The target is a MoaD family protein from the TACK group of archaea, and the sequence used here may be a single domain of it.

Target sequence: MKVKVEYIGHIRNVIGSVKEEEVEIRDNSSIADLLMFLSEKYGEPFKNAIYEKKGTDVKSNYIVTVNGYLLNQLKGIETKLKNGDHVVLLPIVSGG

Starting minibinder, 92 residues: QNLREELAQFSPDELAKMLGVYILMAKGGNRAIPRRLDDSEDEDDEDAAYRIEVFDKNGNVLTYEPKSKAQLIDFATKFYEAMMAKRRAAAQ

The site comprises a nonpolar patch on the target's strands (I8, I63, L90), charged residues nearby (E6, R12), a loop from N67 to L70, and the C-terminal tail from I92 to G96. All structures and binding outcomes described here come from computation, not measurement.

Each candidate is compared with the working design, the best so far. Residues belong to the binder unless marked as the target's.

## Candidate 1

With E6M, E14F, K17N and G29Q, the binder is predicted to bind much more weakly than the start. M6 loses the hydrogen bonds to target S94 and G95. In helix 2, F14 and N17 trade salt bridges with target R12 and E6 for additional nonpolar contact, which apparently cannot compensate.

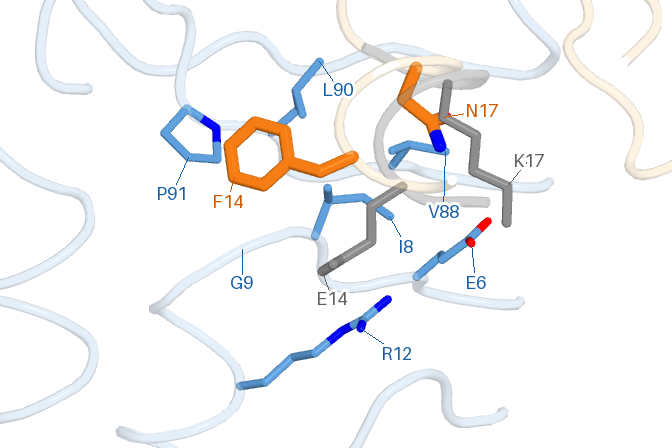
E14F and K17N near target E6, I8 and R12, with old side chains gray, new ones orange and target residues blue. Only one of the repeated predictions is pictured each time, with dashes for its possible hydrogen bonds; only those that persist from model to model count as bonds in the text.

## Candidate 2

Y22W, N30Q, A32L and R87I also give much weaker predicted binding. W22 rests against target V93, and L32 keeps the backbone hydrogen bond to target G68. However, M25 leaves target I92 and Y80 loses its bond to target S94, suggesting a disturbed fit around the tail.

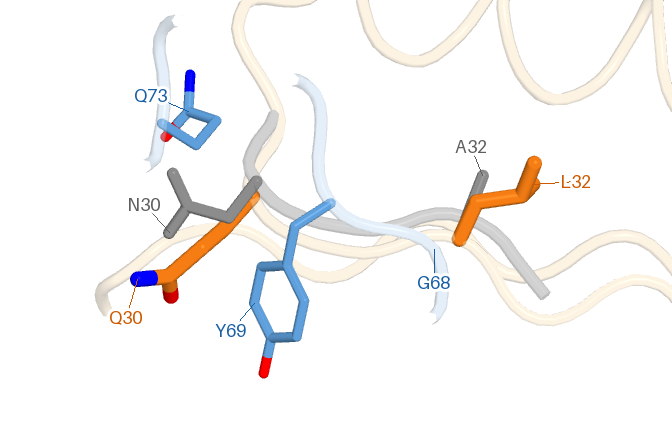
N30Q and A32L beside target G68, Y69 and Q73.

## Candidate 3

The combination of E6Q, Q9E, E14Q and N30A is predicted to bind more tightly, and becomes the working design. Q6 and Q14 keep hydrogen bonds to the backbone of target S94 and G9, although the salt bridge from position 14 to target R12 goes. A30 now sits against target Q73, while E9 has no lasting contact. Neutral amides seem adequate at 6 and 14, but no single mutation can take the credit.

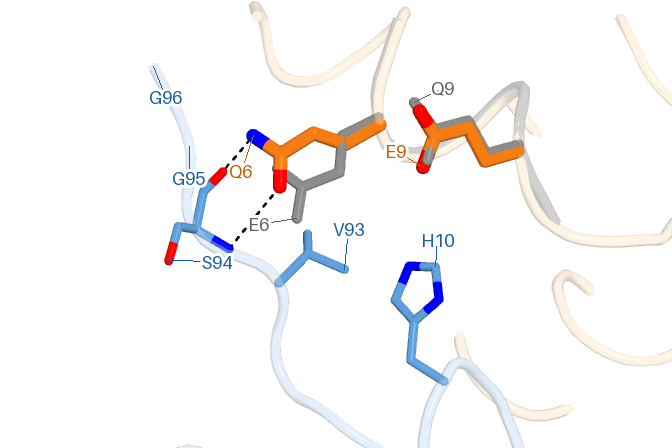
E6Q and Q9E with target H10 and V93 to G96.

## Candidate 4

Adding L24A, P34V and A76L tightens predicted binding, and all three are carried forward. A24 largely withdraws from target L70, and positions 34 and 76 have no stable target contact before or after. The gains lie elsewhere: Y22 bonds to the backbone of target P91 and meets target I92, and Q6 adds a bond to target S94. The binder may be settling differently against the tail.

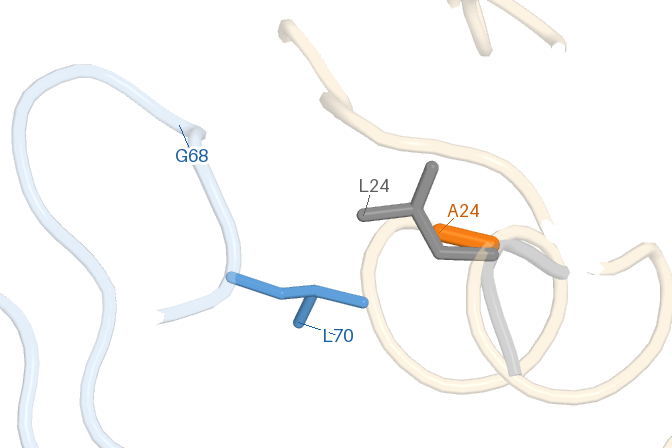
L24A near target G68 and L70.

## Candidate 5

L3T, V21L, Y22M and M83I weaken predicted binding sharply. Previously, V21 lay against target I63 and L90, and Y22 bonded to the tail's backbone. Methionine lacks tyrosine's hydroxyl, and leucine may crowd the patch, but the variant cannot be placed reliably enough to check.

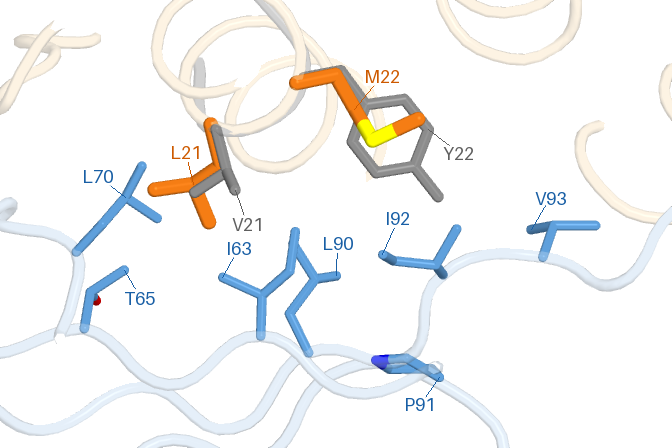
V21L and Y22M among target I63, L90, P91 and I92.

## Candidate 6

A binder carrying Q6Y, F10D and V21G is expected to bind far more weakly. Its position on the target is uncertain, so only the old contacts guide us. Aspartate puts a charge where F10 covered target G9, P91 and V93, while glycine removes valine's packing and may destabilize helix 2.

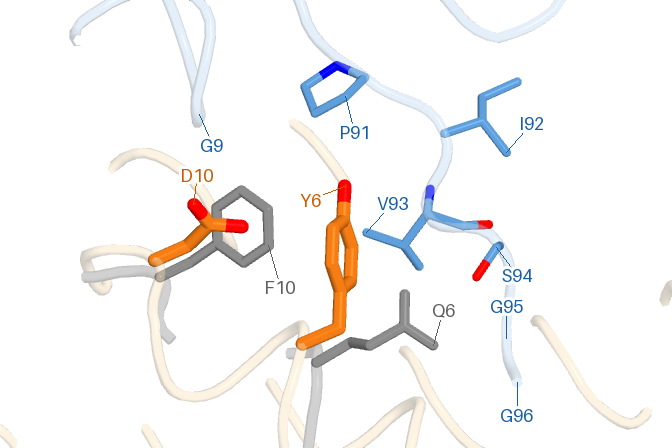
Q6Y and F10D, overlaid on the earlier pose, near target P91, V93 and S94.

## Candidate 7

Predicted binding is much weaker after L7A, D13A and R31M. A7 scarcely reaches target V93, M31 loses the hydrogen bond to target N67, and Q14 lets go of target G9 and R12. Removing D13 should ease repulsion from target E6, but any such benefit seems outweighed.

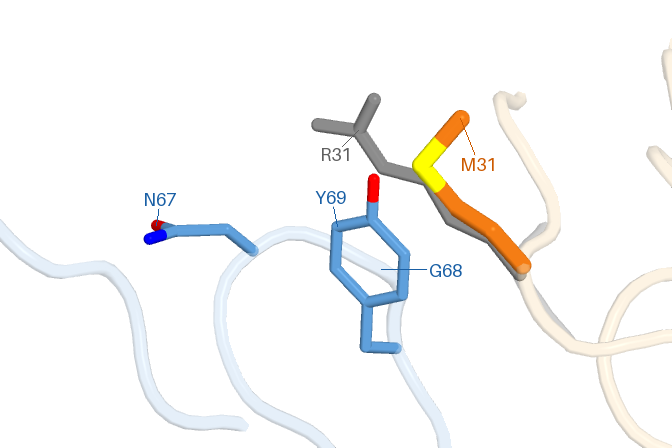
R31M beside target N67, G68 and Y69.

## Candidate 8

Q6E, Q14E, A30N and Y80H yield a design predicted to bind more weakly. The first three restore starting residues, and E14 regains its salt bridge with target R12. In helix 3, Y80 bonded to the backbone of target V93, S94 and G95, whereas the shorter histidine holds only target V93.

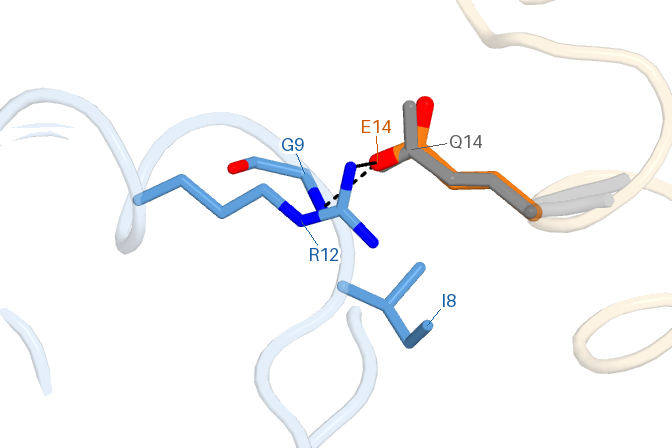
Q14E with target I8, G9 and R12.

## Candidate 9

Together, Q14E, A30P and Y80H weaken computed binding. P30 preserves alanine's contacts with target L70 and Q73, and E14 again pairs with target R12. The likelier cost lies at the tail, where H80 keeps little of tyrosine's hold and Q6 loses a bond to target S94.

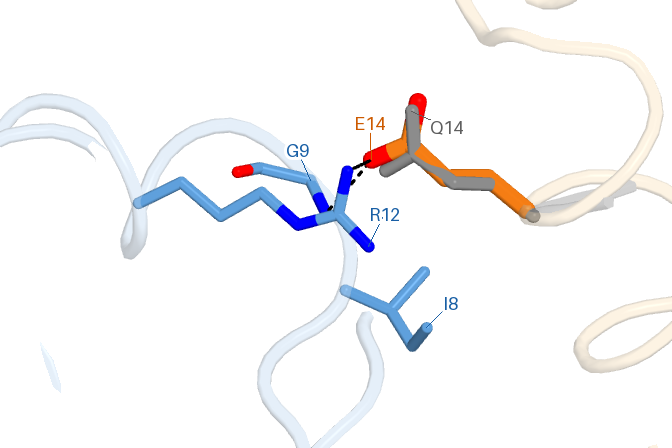
Q14E facing target I8, G9 and R12.

## Candidate 10

L7F, A82R and R87K leave predicted binding about the same, so the working design stays. F7 covers target V93 as leucine did, and position 82 remains out of steady contact. Lysine, long and positive like arginine, preserves the bond to the backbone of target S60 and the contact with target I92.

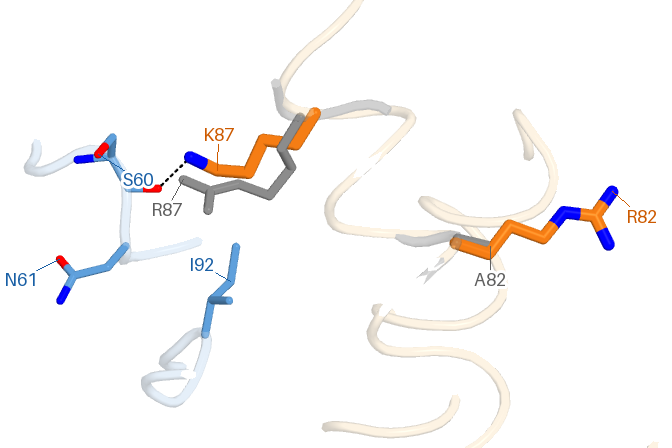
R87K and A82R with target S60, N61 and I92.

## Candidate 11

With Q14W, M18Y and R87H, the design is modelled as binding far more weakly, and no dependable arrangement emerges. Q14 and M18 both lay against target I8, so larger aromatic rings may not fit there. Histidine may also be too short to reach target S60.

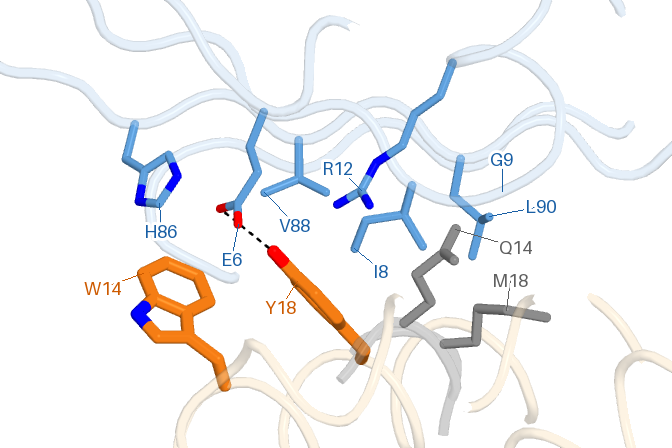
M18Y and Q14W near target I8, R12 and L90.

## Candidate 12

A30L, R31M and A32T make little difference to predicted binding and are not kept. The backbone bonds from positions 30 and 32 to target L70 and G68 survive, and L30 adds contact with target Y69. M31 again loses the bond to target N67, suggesting that this loss alone does not explain candidate 7.

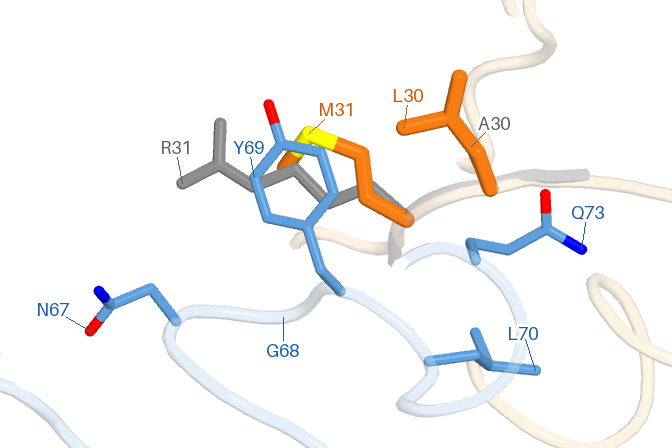
A30L and R31M along target N67 to L70 and Q73.

## Candidate 13

The variant with Q6E, A30Q and Y80H is predicted to bind more weakly. Q30 keeps alanine's contacts, E6 shifts its bonding from target S94 to G95, and H80 again holds only target V93. Y80H is shared with candidates 8 and 9, making it the leading suspect, though it is never tested alone.

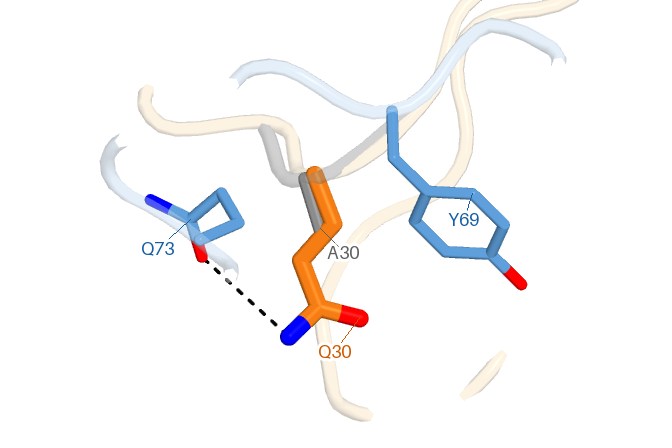
A30Q beside target Y69 and Q73.

## Candidate 14

V21N, A32L and Y80N greatly weaken predicted binding. N21 still meets target I63 and L90, but a polar amide probably suits those nonpolar neighbours poorly. N80 only grazes the tail that tyrosine held, while L32 retains its backbone bond to target G68.

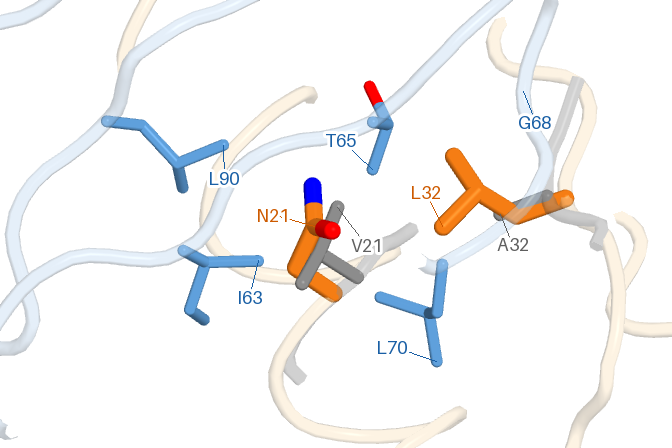
V21N and A32L with target I63, G68 and L90.

## Candidate 15

After F10M, M18K and V21S, the binder is expected to bind much more weakly, with no trustworthy placement. The old residues covered nonpolar surface including target I8, I63, L90 and P91. Burying a charge and a hydroxyl there would probably cost favorable interactions with water.

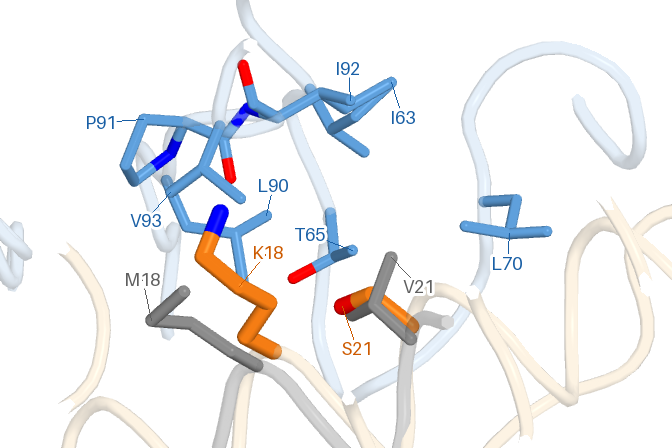
M18K and V21S, overlaid on the earlier pose, near target I63 and L90.

## Candidate 16

Q14I, K17G, A30M and R87K lead to far weaker predicted binding, and the new contacts cannot be read with confidence. Isoleucine cannot reproduce the side-chain bond to target G9, nor glycine the salt bridge with target E6. These are plausible causes, since R87K and a larger residue at 30 were tolerated in other combinations.

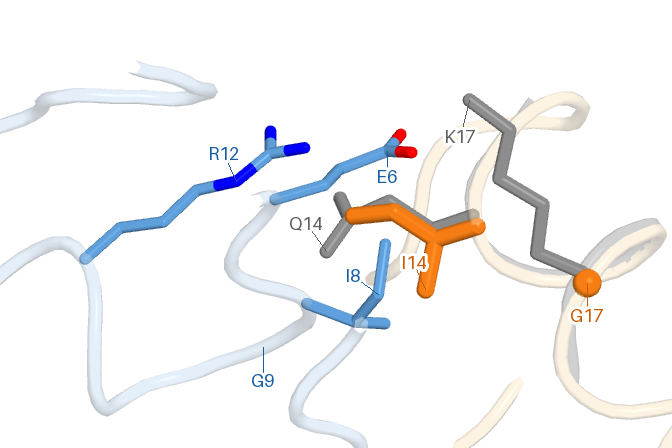
Q14I and K17G, overlaid on the earlier pose, by target E6, G9 and R12.

## Candidate 17

Computed binding is much weaker with Q6M, E9I, R31K and R87P. M6 lies along the tail without hydrogen bonds, I9 has no stable contact, and K31 loses the bond to target N67. P87 gives up target S60 and I92, and proline may also distort helix 3.

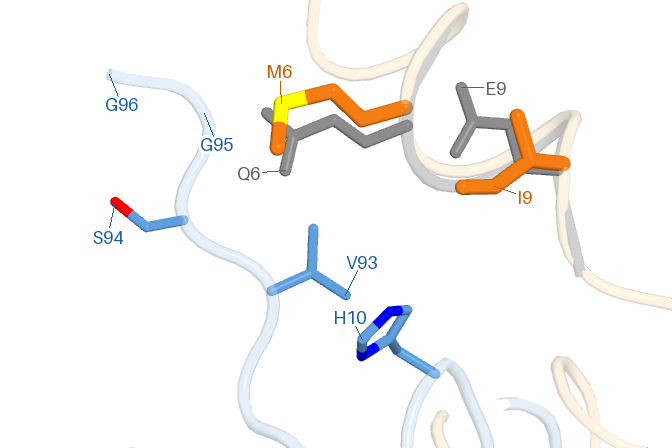
Q6M and E9I near target H10, V93 and S94.

## Candidate 18

Q1R, A30D, R31A and R87S produce a binder predicted to bind far more weakly. R1 still only brushes target G96, and D30 keeps its backbone bond to target L70. The short A31 loses target N67 and G68, and S87 loses target S60 and I92. Q6 and Y80 also loosen their hold on the tail, so the cost may be widely spread.

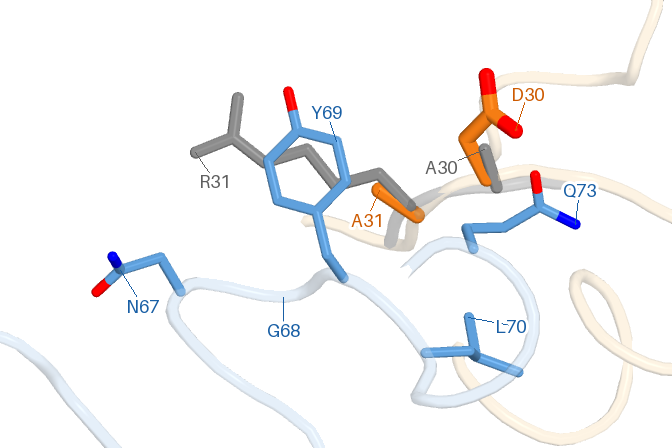
A30D and R31A along target N67 to L70 and Q73.

## What the target asks of a binder

Candidate 4 is the best overall and is predicted to bind much more tightly than the start. It carries E6Q, Q9E, E14Q, L24A, N30A, P34V and A76L.

Final sequence: QNLREQLAEFSPDQLAKMLGVYIAMAKGGARAIVRRLDDSEDEDDEDAAYRIEVFDKNGNVLTYEPKSKAQLIDFLTKFYEAMMAKRRAAAQ

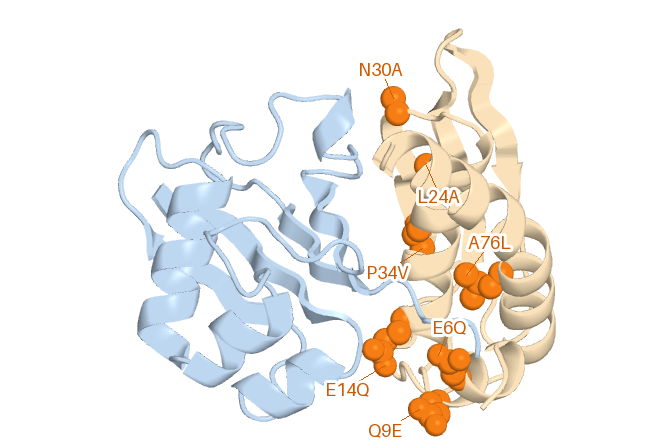
The final complex, with the target pale blue, the binder pale orange and side chains that differ from the start as orange spheres.

Because mutations came in groups, preferences at single positions are inferences. The predictions favor a nonpolar centre, with F10, M18 and V21 covering target I8, I63, L90 and P91. At its edge they favor a hydrogen-bonding Q14 near target G9 and a positive K17 opposite target E6.

They also favor side chains that can hydrogen-bond to the tail's backbone, namely Q6, Y22 and Y80, along with arginine or lysine at 87 to reach target S60 and I92. Positions 30 and 32 bond through their own backbones and appear to accept more varied side chains.

The predictions disfavor polar or charged residues in the nonpolar centre, bulky aromatics at 14 and 18, glycine in helix 2, and short replacements at 80 and 87.